The starting design is a 75-residue minibinder, modelled with two helices lying against a helical, positively charged face of its target, charged multivesicular body protein 1a from Plagiorchiida.

Target sequence: MVSVVRKQKYRIQRDINALQLQNKRVTADIKKRAKDGRLDEAKILARELVNSRKAVSRLYAAGAHLDCIISELNYQATTSKLTNSIQSATSVMKSMSALMKVSP

Starting design: NGEEELTEEEEREYRRFPEWEDRTDRRLSRKVRAAARALGLDEIPGLTPEEVEEIIEEVTADLLADAIVRYLAAL

Folding the sequences together gives this model.
């Protein structure tokens, strides 16, 4: 259970890294086109960059939610395992399933 | 384009740009929200709070894209 959530966090971090690298390249392209006077092209790319940075922000938020789930699972395992642990694990798995289906 | 390596100046600009973009996004969002309130957008029958937020975000994103082009052109 915890290992599945950690795998999803790793995938999220990989996607963040890939988008941030792409964002650096797009930023340089916007600058070049803007300095060349190709403002309509620069605006199209700038709009794509805004959308991509929002996607990065959403991925960071998803990662933070997974961190909370991991902490709750560890807390349940160590301090309150005998109390409603099956119900808690089911609720976490349902929440994790919803997070794994987050796509535009 | 042709060079993949960033100069020291380009590296500094690339670090400062995300901070500027974040500040500018918040500033524009505040102004767009104020304009939306002044126009009574939240009082229009048939618009849900979610739809109002979508309008604010779309207008803000468009203004931010314009600002990004101007910022990078000036570097």

On the binder's first helix, F17 rests on target T27 and L49, while E13 pairs with target K31, and E21 and D22 with target R53. The second helix lays L64, A65, I68, V69 and L72 along the target, and its E58, D62 and D66 meet target R47 or K43.

All structures and binding outcomes here are computer predictions, not measurements. Each trial mutates the parent, the best binder so far.

What does N1G+R16D+E58D do, changing the N-terminus and both helices?

Result: Predicted affinity rises, and this becomes the parent. Binder positions 1 and 16 make no lasting contact before or after, and D58 keeps the salt bridge to target R47. Binder Y14 moves from target K24 toward A28 and K31. The contacts offer no clear cause, though the extra negative charge from R16D may suit so basic a target.

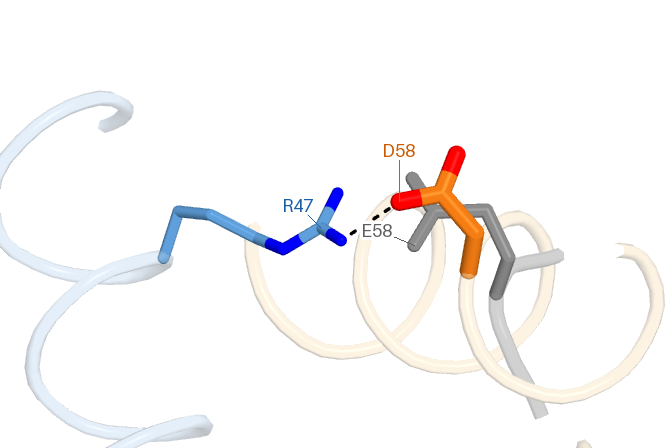
E58D beside target R47, with the old side chain gray, the new one orange and the target's residues blue. Only one of the repeated predictions is pictured each time, with dashes for its possible hydrogen bonds; only those that persist from model to model count as bonds in the text.

How does the binder fare with E4D+E21K+A65K?

Result: Predicted affinity falls sharply, and the model finds no reliable placement. In the parent, E4 lies against target R25, E21 pairs with target R53, and A65 fits against target K43, A46 and R47. The new lysines would bring positive charge to positive neighbours, and K65 probably lacks room. The parent stays.

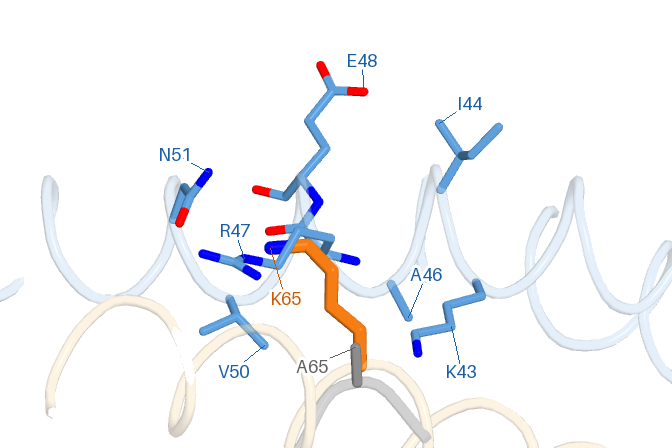
A65K on the parent's pose, with target K43, A46, R47 and V50.

What happens with Y14M+F17H+D66Y, which changes where the aromatic rings are?

Result: The variant is far less likely to bind, by the model, and its position is uncertain. The parent's Y14 covers target T27, A28 and K31, F17 reaches target T27 and L49, and D66 pairs with target K43. A more polar ring at 17 and the lost charge at 66 are both plausible costs. Nothing is kept.

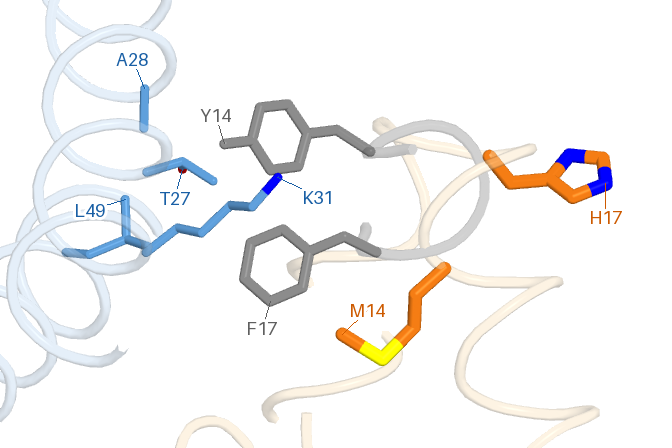
Y14M and F17H on the parent's pose, with target T27, A28, K31 and L49.

And if three side chains are shortened, in L6A+E21D+D62A?

Result: Predicted affinity decreases steeply, leaving no dependable model of the complex. The parent's L6 only grazes target A28, and E21 pairs with target R53. D62 bridges target K43 and R47, which alanine cannot do, so it is a reasonable suspect. The parent stands.

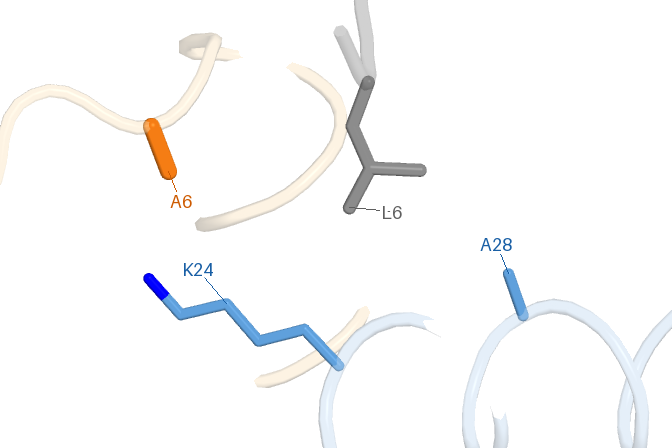
L6A on the parent's pose, near target K24 and A28.

Where does F17M+D58E+L75Y take the design?

Result: Predicted affinity falls a long way, and the mutations are dropped. M17 keeps target T27 but loses L49. E58 still pairs with target R47, and Y75 adds a backbone hydrogen bond to target K31. Binder I68 trades target I30 for L49, and Y14 leaves target K31. Flexible methionine may fill this hydrophobic patch less well than a flat ring.

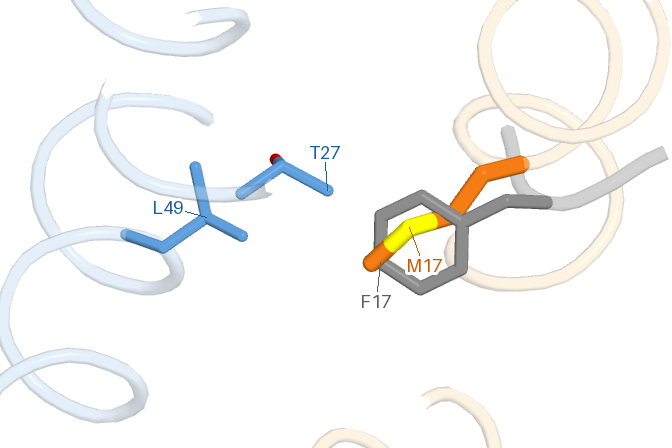
F17M beside target T27 and L49.

What about D66G+V69S, both on the second helix?

Result: By the model, binding is much less likely, and no convincing arrangement emerges. Glycine removes D66's salt bridge to target K43 and tends to destabilize helices. Serine offers less nonpolar surface where V69 meets target A42 and K43. Either could matter, and neither is kept.

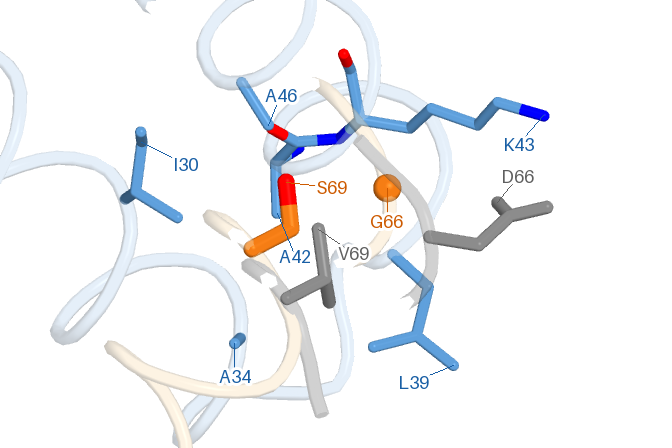
V69S and D66G on the parent's pose, with target L39, A42, K43 and A46.

How does E4V+L72K, near opposite ends of the chain, compare?

Result: There is a large fall in predicted affinity, and the binder cannot be placed with confidence. E4 lies against target R25 in the parent, while L72 nestles among target T27, I30 and K31. Lysine there would put a charge against isoleucine and beside another lysine, probably the greater cost. The parent remains.

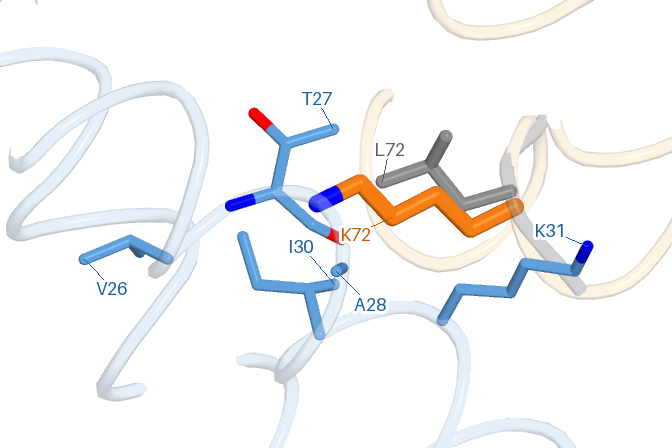
L72K on the parent's pose, with target T27, I30 and K31.

What follows from F17L+E21Q, a turn apart on the first helix?

Result: Predicted affinity decreases greatly, so the parent stays. L17 touches target T27 but misses L49, as methionine did. Q21 still leans on target R53 without the salt bridge, and binder I68 loses target I30. The recurring loss at L49 suggests that phenylalanine's shape matters.

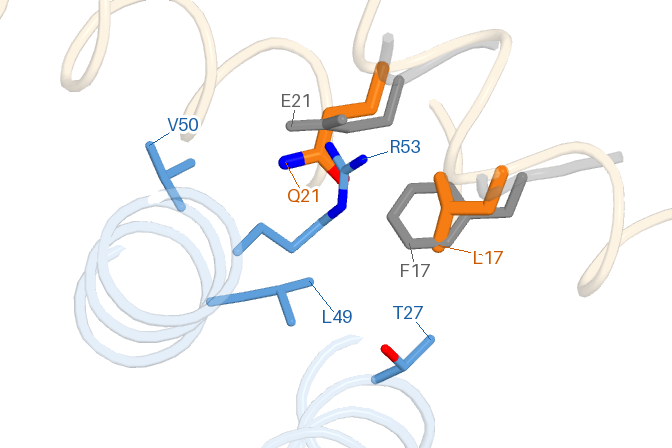
E21Q and F17L with target T27, L49, V50 and R53.

What does the model make of F17Y+D22V+L72A?

Result: The variant is less likely to bind, by the model, and is set aside. The binder shifts, with Y17 leaving target T27 and L49 for R53. V22 loses its hold on target R53, A72 retains only target K31, and E13's salt bridge disappears. Binder R15 finds target Y60 and D16 finds target Q20 and R53, apparently without making up the loss.

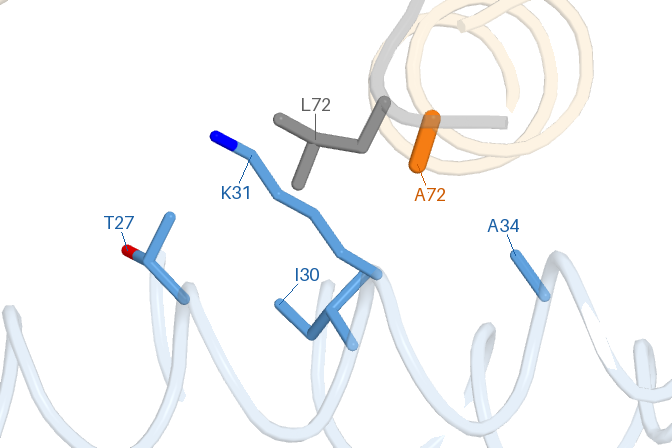
L72A with target T27, I30, K31 and A34.

What if one helix loses a ring and the other gains one, in Y14L+A61F?

Result: Predicted affinity barely changes, and the parent is retained. L14 keeps target T27 and A28 but not K31. F61 settles against target R47, V50 and N51, where alanine made little contact. Binder E11 gains a salt bridge to target K24 while D58 loses its own to R47, so gains and losses may cancel.

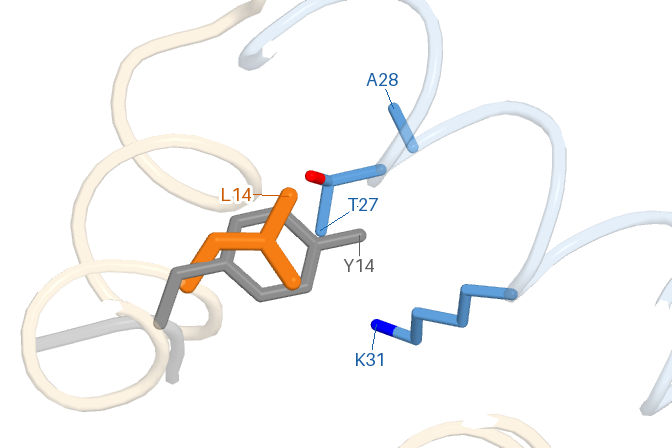
Y14L beside target T27, A28 and K31.

What comes of E3D+E4G, in the N-terminal loop?

Result: Predicted affinity holds about level, and the parent is unchanged. E3's faint touch on target L21 disappears, as does E4's packing against target R25. These contacts seem dispensable, which points toward the helix mutations in the earlier trials that also changed E4.

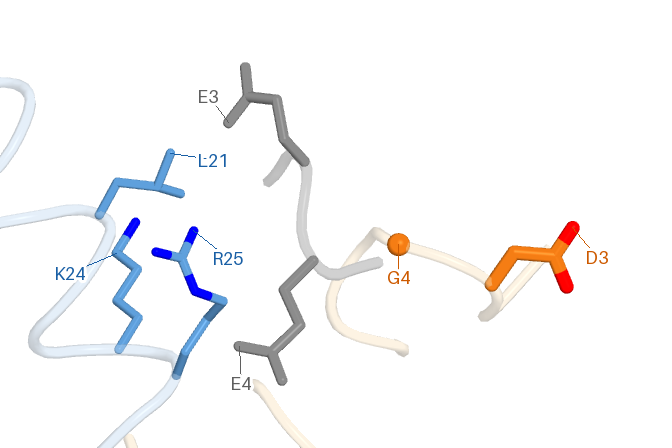
E4G and E3D near target L21, K24 and R25.

How does L6F+E21A, one larger side chain and one smaller, turn out?

Result: Predicted affinity increases, giving a new parent. F6 lies against target K24 and A28, where leucine only brushed A28, and binder E11 pairs with target K24. A21 gives up the salt bridge to target R53, and V69 loses target K43. The ring's broader packing may explain the gain. E21's charge is evidently not essential, perhaps because D22 also serves target R53.

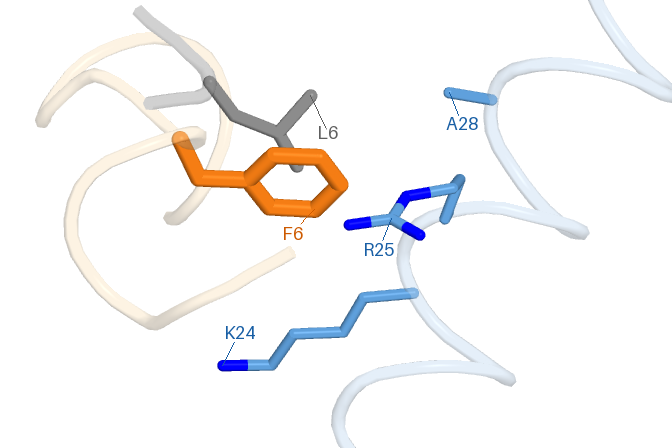
L6F with target K24, R25 and A28.

What do two tryptophans do on the second helix, in L64W+L72W?

Result: Predicted affinity falls heavily, and neither is kept. W64 retains target V50 and adds R53, but W72 loses target I30, and binder A73 loses its backbone hydrogen bond to target K35. The bulky rings may keep the helix from seating closely. Alanine at 72 also missed target I30, suggesting that leucine's size fits.

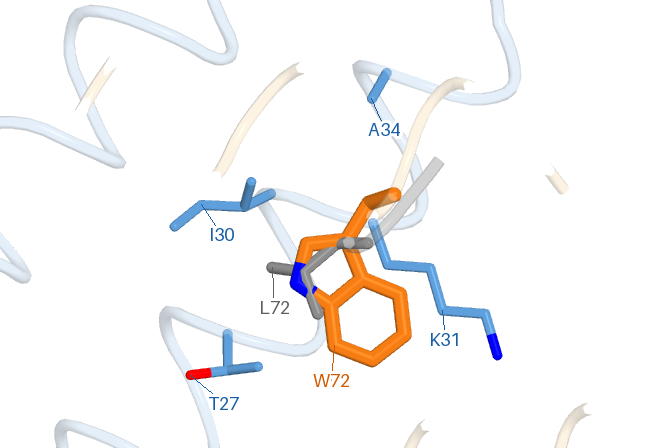
L72W with target T27, I30, K31 and A34.

What is the effect of E5D+D66T, in the loop and second helix?

Result: The model makes this variant far less likely to bind, and the parent stands. E5's salt bridge to target R25 and D66's to target K43 both vanish, with neither replacement making a lasting contact. The binder shifts, and Y14 leaves target K31. These charge pairs may help hold it in register.

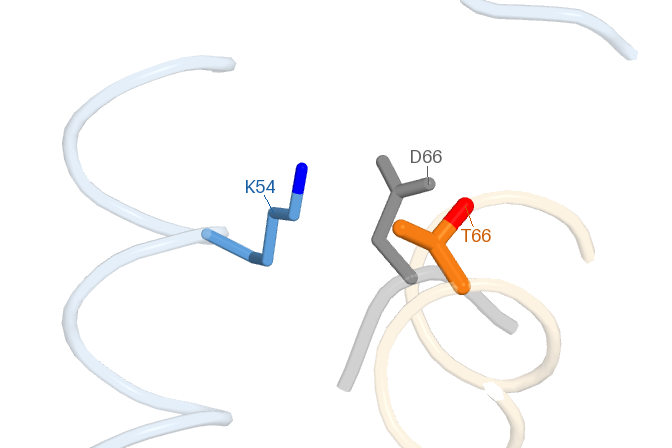
D66T with target K54, the parent laid onto the variant's pose.

What happens when P18N+A73R changes one position on each helix?

Result: Predicted affinity rises, and both mutations enter the parent. N18 hydrogen bonds to target R53, previously engaged through the backbone here. R73 keeps the backbone bond to target K35, packs against target A34 and L39, and hydrogen bonds to A34's backbone. Binder Y14 moves from target A28 and K31 to K24, and V69 regains target K43. Removing a helical proline or extending the reach at 73 could each help.

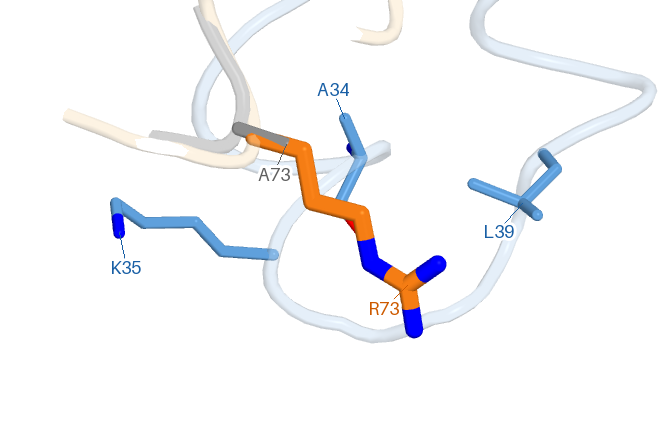
A73R with target A34, K35 and L39.

Where does A21F+D62E+R73A leave the binder?

Result: Predicted affinity is essentially unchanged, so the parent stays. F21 packs against target R53, and E62 still bridges target K43 and R47. A73 loses target L39 and the hydrogen bond to A34, but keeps the one to K35. Either arginine contributes little or the other mutations compensate.

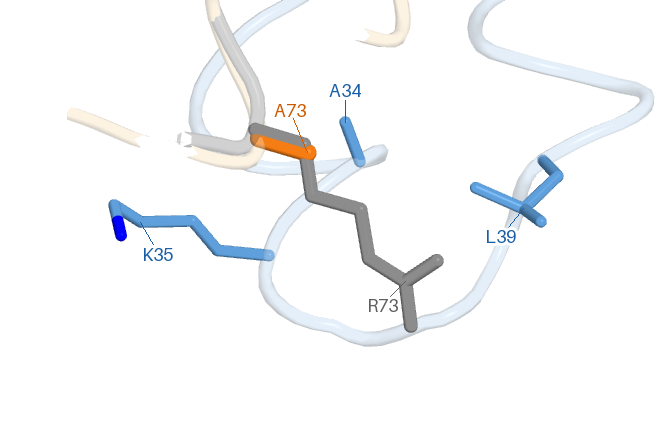
R73A with target A34, K35 and L39.

How about Y14F+N18S+V69T, which removes one hydroxyl and adds two?

Result: The variant is about as likely to bind, by the model, and is not adopted. F14 loses the hydrogen bond to target K24's backbone but packs along target N23, K24 and T27. S18 engages target R53 through a backbone bond, and T69 only skims target A42, K43 and their neighbours. These positions appear to allow conservative changes.

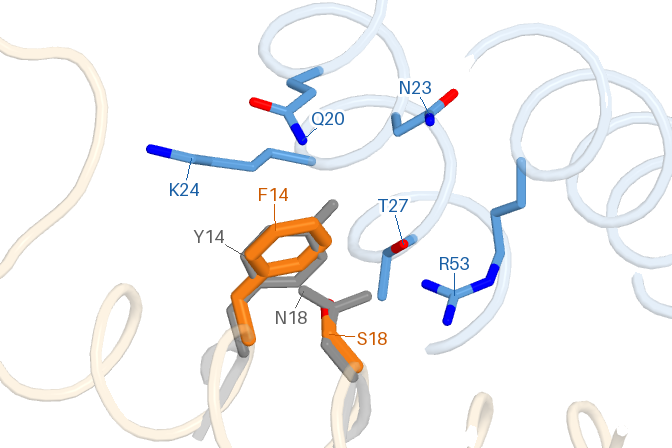
Y14F and N18S with target N23, K24, T27 and R53.

What does F17Y+I68K do to the pair of helices?

Result: Predicted affinity decreases sharply, with no trustworthy placement, and the parent is kept. Its F17 contacts target T27 and L49, and I68 rests on target A46. A hydroxyl and a charge would enter this largely nonpolar centre, where burying them is probably costly.

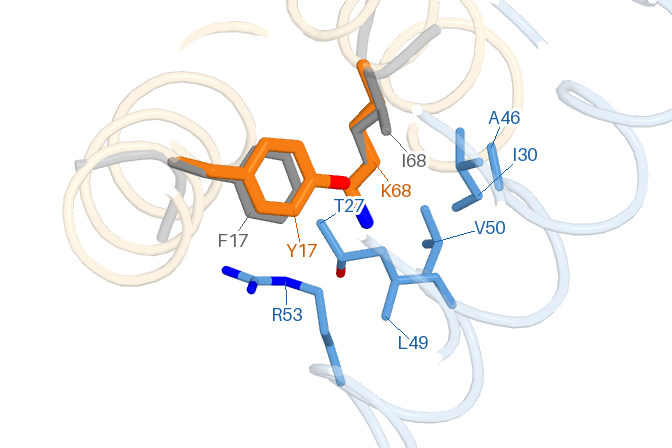
I68K and F17Y on the parent's pose, with target T27, I30, A46 and L49.

The best design overall carries N1G+L6F+R16D+P18N+E21A+E58D+A73R. Its predicted affinity is far higher than the start's, and its interface is modelled with confidence.

Final design: GGEEEFTEEEEREYRDFNEWADRTDRRLSRKVRAAARALGLDEIPGLTPEEVEEIIEDVTADLLADAIVRYLRAL

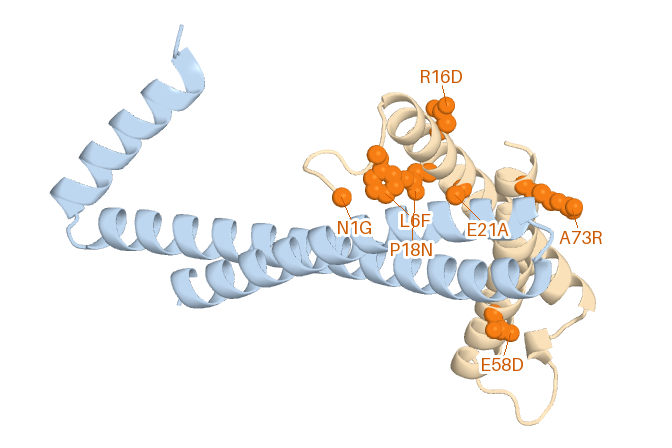
The whole final complex, target pale blue and binder pale orange, with side chains that differ from the start as orange spheres.

So what does this target want? Mutations always came in groups, so each position's role is an inference, but the predictions favor a closely fitted hydrophobic centre edged with acids. The centre uses binder F17 on target T27 and L49, L72 on target T27, I30 and K31, L64 on target V50, and I68 and a small A65 on target A46, with valine or threonine at 69.

Around it, the predictions favor D66 facing target K43, aspartate or glutamate at 62 between target K43 and R47, and binder E5, E11, E13, D22 and D58 meeting target R25, K24, K31, R53 and R47, respectively. At the edges, F6 packing against target K24, N18 bonding to target R53 and R73 reaching target A34 and L39 all accompanied predicted gains. Binder positions 3, 4, 14, 21 and 61 allow some variety.

The predictions argue against replacing F17, L72 or D66, removing the charge at 62, putting lysine at 65 or 68, and crowding the centre with tryptophans.